A minibinder against a bacterial DinB family protein

A tryptophan in a loop, with a proline right after it, was the most distinctive residue of this site on a bacterial DinB family protein. Its broad ring offered a nonpolar surface in otherwise varied surroundings, which included a cluster of histidines, a glycine-rich loop and a loop bearing glutamates. Every structure and outcome described here came from a model's prediction, and none was measured in an experiment.

Target sequence: MYTSAALIDLHTRAHWSLQALYAHCSRFSQEELAREFAGFGVSSLREQFQHCISAEEYWVGVIHGRMDVNGEEPPLASIPELDAYRQQVAGRTLDYLNRASEQELNTPRTLLCWPNQERSLVPARIIGRLVTHLYQHQGQCTALCRLLGQPVNGLDFPLANELPSL

Starting binder, 80 residues: SFQRKAYRIYKRLPFANAEELREAFDEIYAKFDDIVEGGDDDLKEAVAQVLEEIIKRAEELGGEEELIEEAKKLLEEVRQ

Folding the sequences together gives this model.
Amino acid sequence: MYTSAALIDLHTRAHWSLQALYAHCSRFSQEELAREFAGFGVSSLREQFQHCISAEEYWVGVIHGRMDVNGEEPPLASIPELDAYRQQVAGRTLDYLNRASEQELNTPRTLLCWPNQERSLVPARIIGRLVTHLYQHQGQCTALCRLLGQPVNGLDFPLANELPSL
Amino acid sequence: SFQRKAYRIYKRLPFANAEELREAFDEIYAKFDDIVEGGDDDLKEAVAQVLEEIIKRAEELGGEEELIEEAKKLLEEVRQ
Repeated sequence: MYTSAALIDLHTRAHWSLQALYAHCSRFSQEELAREFAGFGVSSLREQFQHCISAEEYWVGVIHGRMDVNGEEPPLASIPELDAYRQQVAGRTLDYLNRASEQELNTPRTLLCWPNQERSLVPARIIGRLVTHLYQHQGQCTALCRLLGQPVNGLDFPLANELPSL
Repeated sequence: SFQRKAYRIYKRLPFANAEELREAFDEIYAKFDDIVEGGDDDLKEAVAQVLEEIIKRAEELGGEEELIEEAKKLLEEVRQ
């Protein structure tokens, strides 16, 4: 069973790590952010950043019964644009977590998933999925940073009692 | 993202003509090997669902046997 406070903390710390990665990536040109490397499935930093947040938006939409997959939005090309999108989506996730009861978070629900599939899913595990998905792709992003010649270290889940300002 | 592009392609496929079906298949094909190698589970499933819908529509149109065979090969590979 997951508490609302625990999920908020996990989500907040995951987004702090991602924000730190965005700050590092501000050193890249838009051409470098868009440069594709084979083998990652999501081939560039820019695409990785948009993919992660798009997936969070999708899963929270599934929780709300509003599976919004209205097609591809225009690519966001710059870190400021990607960060604005990140903040918007993270805010909606936090709004849900602040309002949800622990019982509803931990109770299986029948949810409509793309393309038109009903699944029995626990909302708390959906939050766990989107948080861990961010770190899965963060690992790929740090590899891409290295391939671009600007490695970044130590973006593991932060252990600090108070998260430093970025 | 490519996943959102796959969702958009999926929505158009029930109304696609033969040329549009080939275009949709080509978009999937261009990224297919990379997605199989490094894609997450949701991305692979999105590709699989698009391929299934391509096959379904191609069967409805008739005369698309080569496209159907190509799509079935990719579908089998992504679902392994």

In the starting complex, the binder's Y7, Y10, A46 and Q49 gathered around that tryptophan, W114. Binder D40, in the loop between the second and third helices, hydrogen-bonded to the target's H51, H133 and H137, while binder D42 hydrogen-bonded to target W59 and formed a salt bridge with target R129. Binder D34 faced the target's glycine-rich loop around G39. A script chose the edits, all of them in the binder, and each variant was built on and compared with the best design so far, the incumbent.

Y7K, in the first helix, ranked higher than the starting design and became the incumbent. The tyrosine had rested against the target's V69 and W114, and the lysine kept only W114. Lysine can lay its hydrocarbon stem along a ring while leaving its charge in water, and that charge may have suited the acidic loop nearby. The contacts alone did not explain the gain, since none was added.

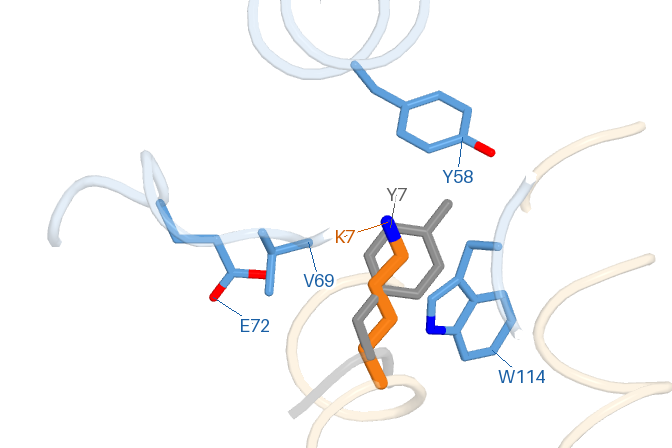
Y7K, with the old side chain in gray, the new one in orange and the target's Y58, V69, E72 and W114 in blue. These views use one predicted model apiece and draw its polar contacts as dashes; the text counts only contacts that most of the models share.

With G38S, computed binding went down. The backbone of this binder loop residue had hydrogen-bonded to the target's Q140, and with serine it bonded to Q136 instead. Binder D34 also lost its hydrogen bonds to target F40, G41 and S43. Glycine permits backbone angles that other residues resist, so the serine may have reshaped the turn.

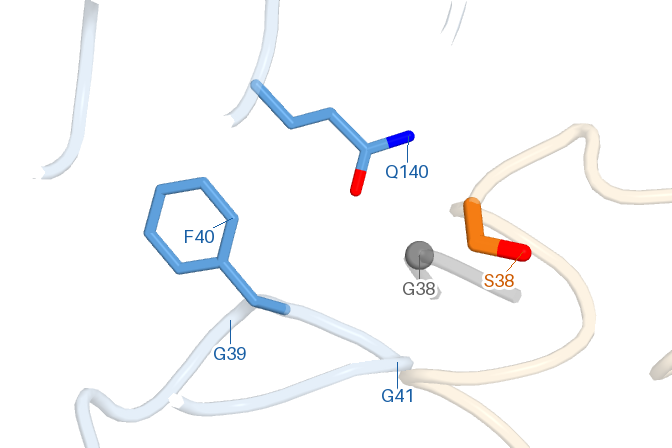
G38S beside the target's G39, F40, G41 and Q140.

D34E, in the second helix, ranked lower. The aspartate had hydrogen-bonded to the backbone of target G39, F40 and G41, as well as to S43. Glutamate kept the G41 and S43 bonds but gave up the others. It carried the same charge on a longer arm, which probably fitted this small pocket of backbone groups less well.

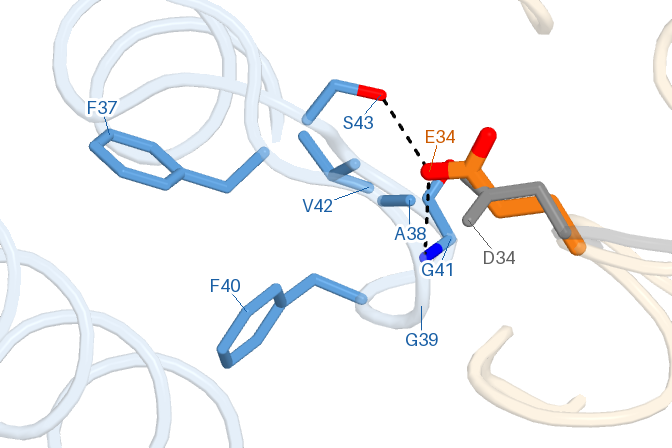
D34E against the target's loop from F37 to S43.

The combination K7M+E37D+D42A sent computed binding down. The binder settled into a different pose, with M7 lying against the target's Y58 as well as W114, and D37 losing the faint contact E37 had made with target G39. A42 merely brushed target P115 and Q117, where the aspartate had engaged W59 and R129. Losing that polar anchor was a plausible cause, but no edit in the set was tested alone.

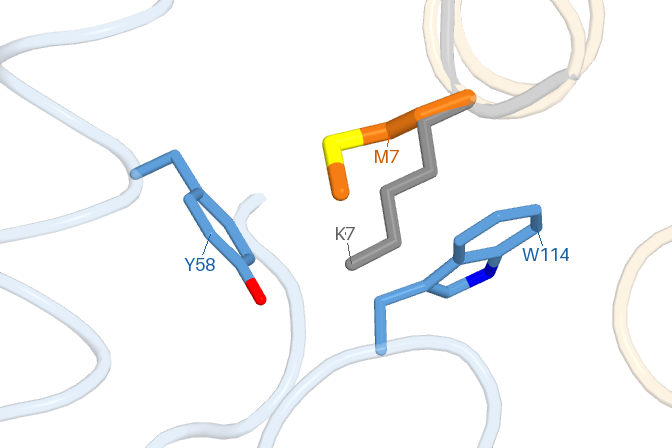
K7M near the target's Y58 and W114, with the old binder laid onto the new pose.

R4Y left the ranking essentially unchanged. In the incumbent, this first-helix arginine lay against the target's E72, and the tyrosine spread across N70, E72 and E73. Touching more of the loop brought no benefit, perhaps because the ring's extra contact only made up for the lost positive charge.

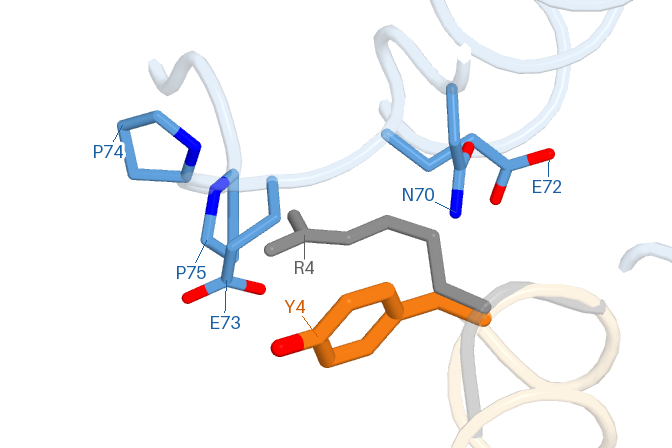
R4Y beside the target's loop from N70 to P75.

Computed binding held steady with E37R. Both side chains, at the end of the binder's second helix, only grazed the target's G39. That a full reversal of charge mattered so little suggested a position facing mostly solvent.

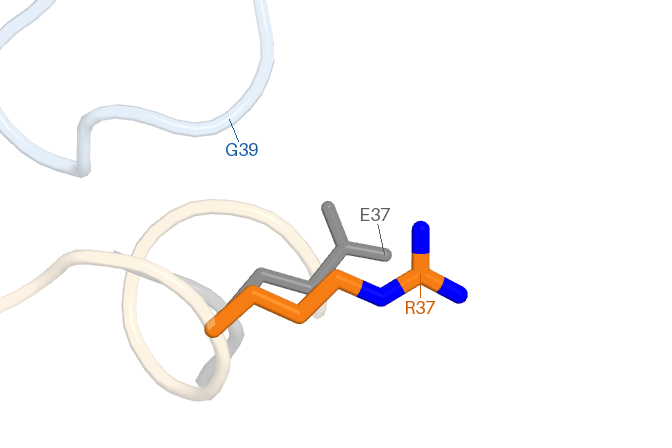
E37R near the target's G39.

K7R ranked level with the incumbent, so the lysine stayed. Arginine preserved the contact with target W114 and added one with Y58. Both residues offer a long, flexible stem with a positive tip, and that shared character seemed to count for more than the exact shape.

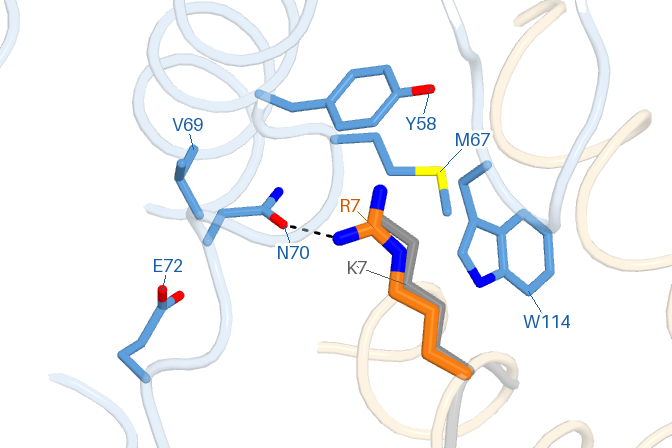
K7R among the target's Y58, M67, V69, N70, E72 and W114.

R4H+Y10F+E37H made no real difference to the ranking. H4 exchanged the arginine's contact with target E72 for a hydrogen bond to N70, and H37 made no lasting contact. F10 sat against the target's W114 and P115 just as the tyrosine had, which suggested that the ring, more than the hydroxyl, did the work there.

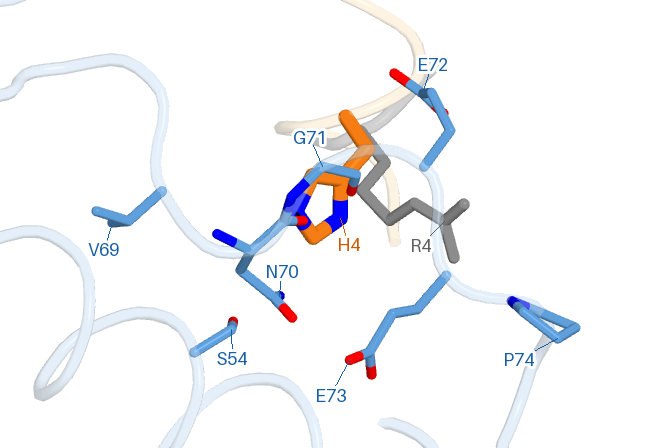
R4H near the target's S54 and its loop from V69 to P74.

After K31A, computed binding stayed where it was. This second-helix lysine had only skimmed the target's E36 and S43 in the incumbent, and the alanine had no consistent partner. Binder D34 also lost its bond to target S43, so neither that bond nor the lysine appeared essential.

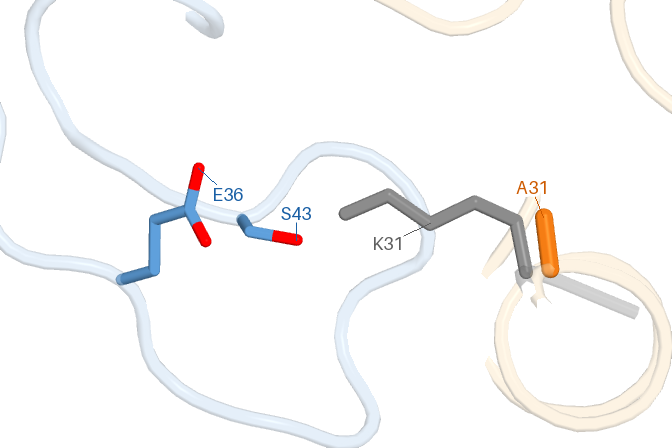
K31A near the target's E36 and S43.

D34L ranked far lower. The model could no longer place the binder reliably, so there were no new contacts to read. Leucine branches much as aspartate does but cannot accept hydrogen bonds, and it probably made a poor neighbor for the exposed backbone of the target's glycine-rich loop.

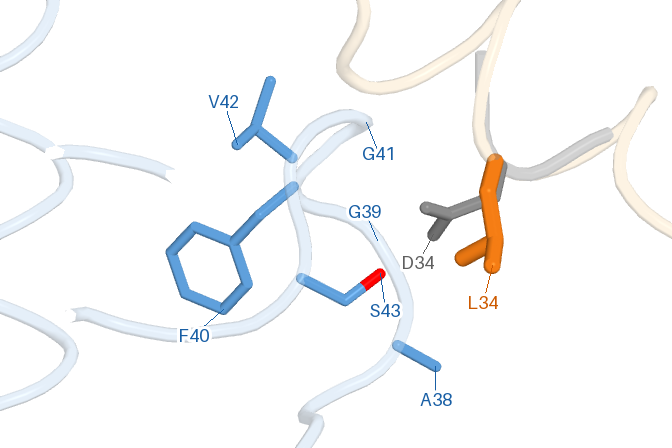
D34L by the target's A38 to S43, with the variant laid onto the earlier design's pose.

E37I moved the ranking neither up nor down. Isoleucine made firmer contact with the target's G39 than glutamate had, to no evident effect. Acidic, basic and nonpolar side chains had now all fared alike at this position.

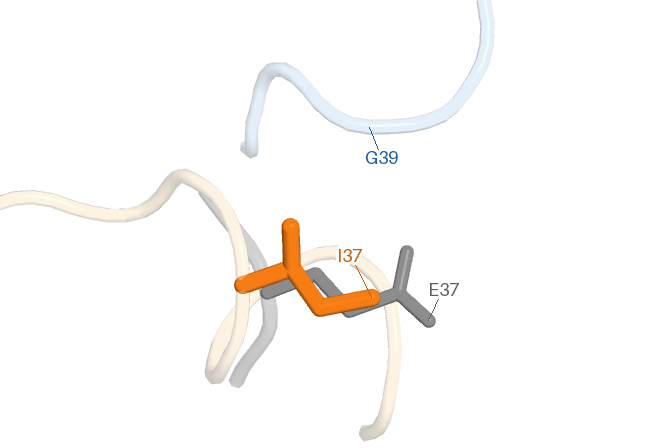
E37I next to the target's G39.

With A46M, in the third helix, computed binding went up, and the variant became the incumbent. The alanine had hardly reached the target's W114, whereas methionine settled against it. A flexible, sulfur-containing side chain molds well to an aromatic ring, and it likely filled space that the methyl group had left empty. Binder Q3 also gained hydrogen bonds to target H51 and E72, which may have contributed.

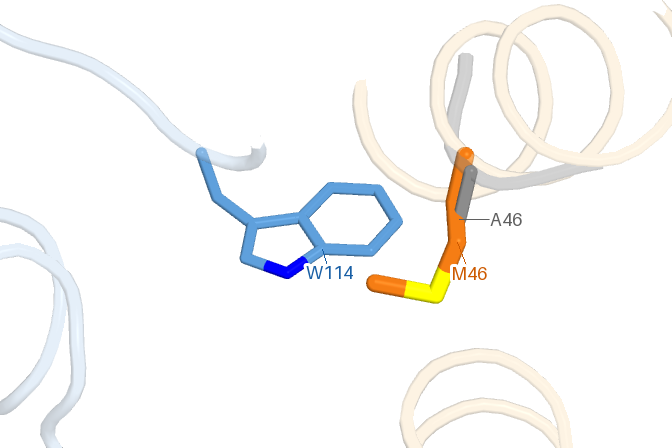
A46M against the target's W114.

D34N brought a steep fall in computed binding. Asparagine still touched the target's G39 and F40 but made none of the aspartate's hydrogen bonds, and the backbone of binder G38 switched from target Q140 to Q136. Because asparagine is nearly the same size as aspartate, the result pointed to the carboxylate itself, whose charged oxygens suit backbone NH groups.

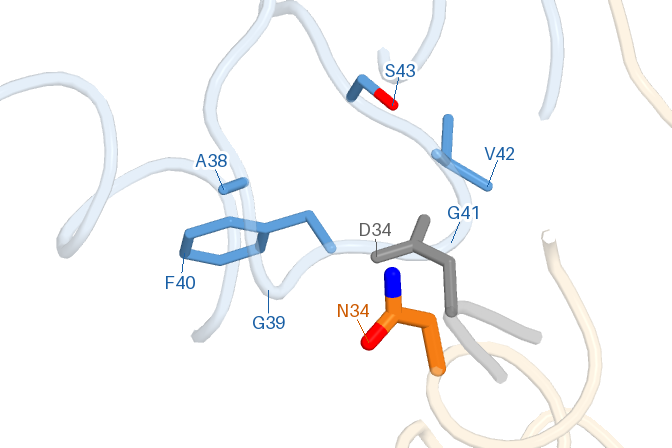
D34N facing the target's loop from A38 to S43.

R4Q+I35R+L43Y ranked well below the incumbent. Q4 stayed against target E73 but lost the salt bridge that the arginine was by then making to it. Where I35 had just grazed target G41, R35 bonded to that residue's backbone and paired with E47. Y43 kept the leucine's contact with target H51, adding a hydrogen bond to it and a contact with V42. These gains did not explain the drop; the larger side chains may have crowded the region around binder D34, but the blame could not be divided.

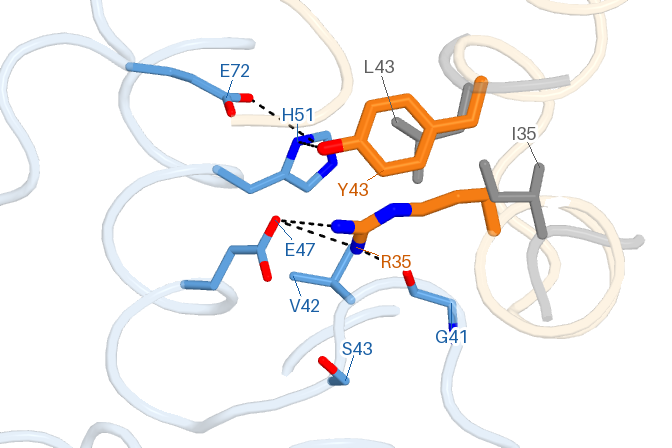
L43Y and I35R among the target's G41, V42, S43, E47, H51 and E72.

Computed binding went down sharply with Y10K+I35V+D40P. No trustworthy model of the complex emerged. The edits removed a ring from the target's W114 and P115, shortened a side chain near target G41, and took away the carboxylate that had bonded to H51, H133 and H137. Proline cannot make those bonds and also restricts the backbone, so D40P was a natural suspect, though it was not isolated.

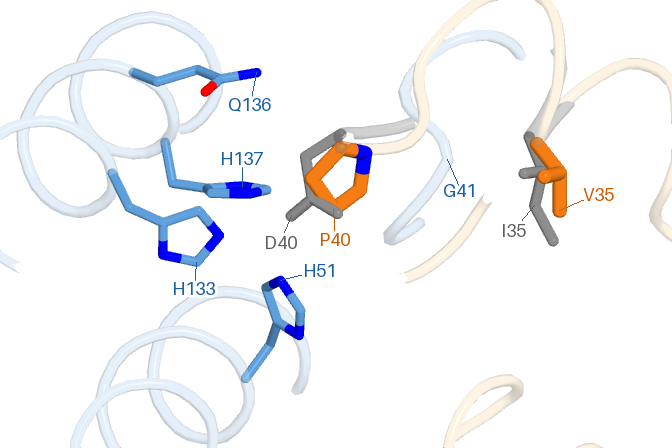
D40P and I35V near the target's G41, H51, H133, Q136 and H137, with the variant laid onto the earlier design's pose.

D34Y fell a long way in the ranking. Tyrosine touched the target's G39 but reproduced none of the aspartate's hydrogen bonds. Like leucine and asparagine, it lacked the negative charge, and all of these had cost more than glutamate did.

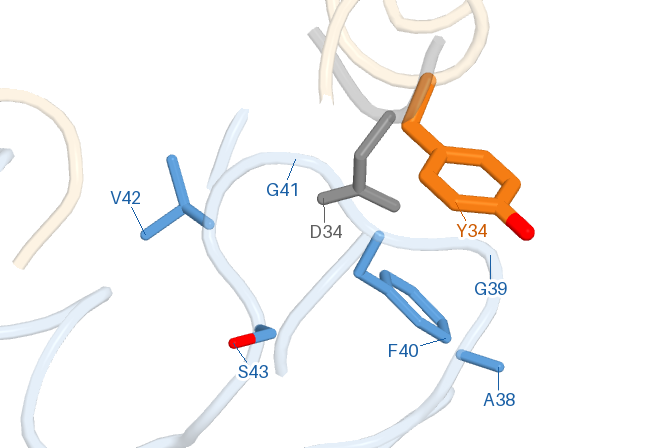
D34Y alongside the target's A38 to S43.

Q3Y+E37Y+Q49F ranked higher and took over as the incumbent. In the first helix, Y3 gave up the glutamine's hydrogen bonds to target H51 and E72, bonding instead to the backbone of V69 and lying along N70 and E72. In the third helix, F49 kept the contacts with target W114 and P115 and extended to Q117. Y37 found no stable partner, making the other new rings the likelier source of the gain, although neither was tested alone. Binder D34 lost its bonds to target G41 and S43 here, a caution against explaining its role by individual hydrogen bonds.

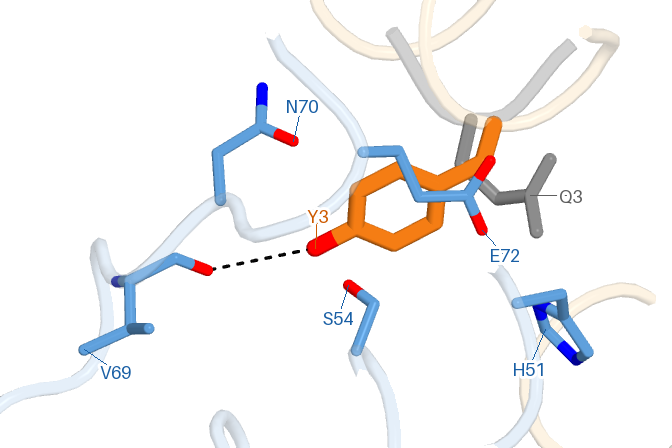
Q3Y near the target's H51, S54, V69, N70 and E72.

R4L+D34S+L43M lowered computed binding, and the incumbent stood. L4 stayed against target E72 and E73 but lost the arginine's salt bridge and its contact with P75. S34 kept target G39, lost F40 and made a backbone-to-backbone bond with G41, while M43 left target H51 for G41 and V42. Binder Y3 also lost its bond to target V69. The decline agreed with the other replacements of D34, but any of these edits could have contributed.

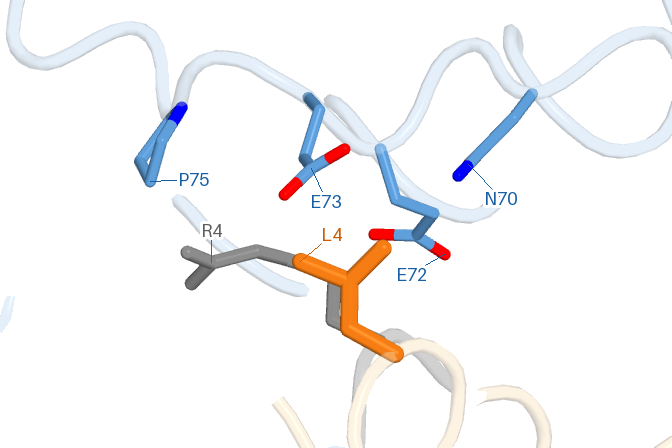
R4L beside the target's N70, E72, E73 and P75.

The best design overall carried Q3Y+Y7K+E37Y+A46M+Q49F. It ranked far higher than the starting design, and the model was confident in its predicted interface.

Final binder: SFYRKAKRIYKRLPFANAEELREAFDEIYAKFDDIVYGGDDDLKEMVAFVLEEIIKRAEELGGEEELIEEAKKLLEEVRQ

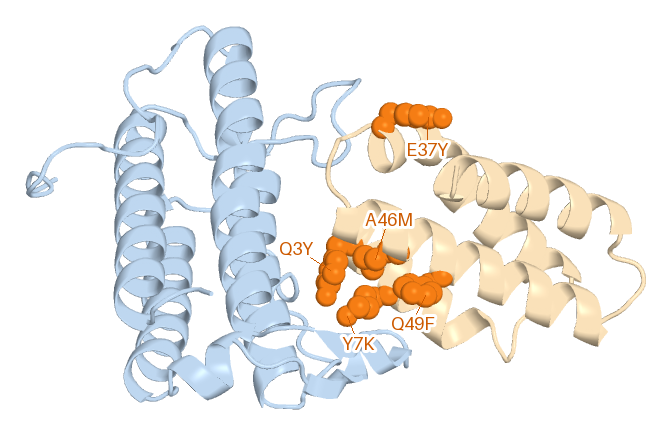
The whole final complex, with the target in pale blue, the binder in pale orange and the side chains that differ from the start as orange spheres.

The predictions favored a binder that surrounded the target's W114 and P115 with well-fitted side chains: methionine at 46, a long, positively charged residue at 7, and aromatic rings at 10 and, on less direct evidence, 49. Along the target's V69 to P75 loop, the best design used tyrosine at 3 and arginine at 4, though position 4 also accepted tyrosine. Binder positions 31 and 37 tolerated change and offered little to gain.

On the polar side, the predictions favored aspartate at binder position 34 against the glycine-rich loop and glycine at 38 in the following turn. They also supported keeping D40 at the target's histidines, D42 at W59 and R129, and I35 and L43 near G41 and H51, although those were only changed in combinations. The changes to avoid were lengthening D34 or, above all, removing its charge, adding a side chain at 38, and probably stripping the carboxylates from 40 or 42.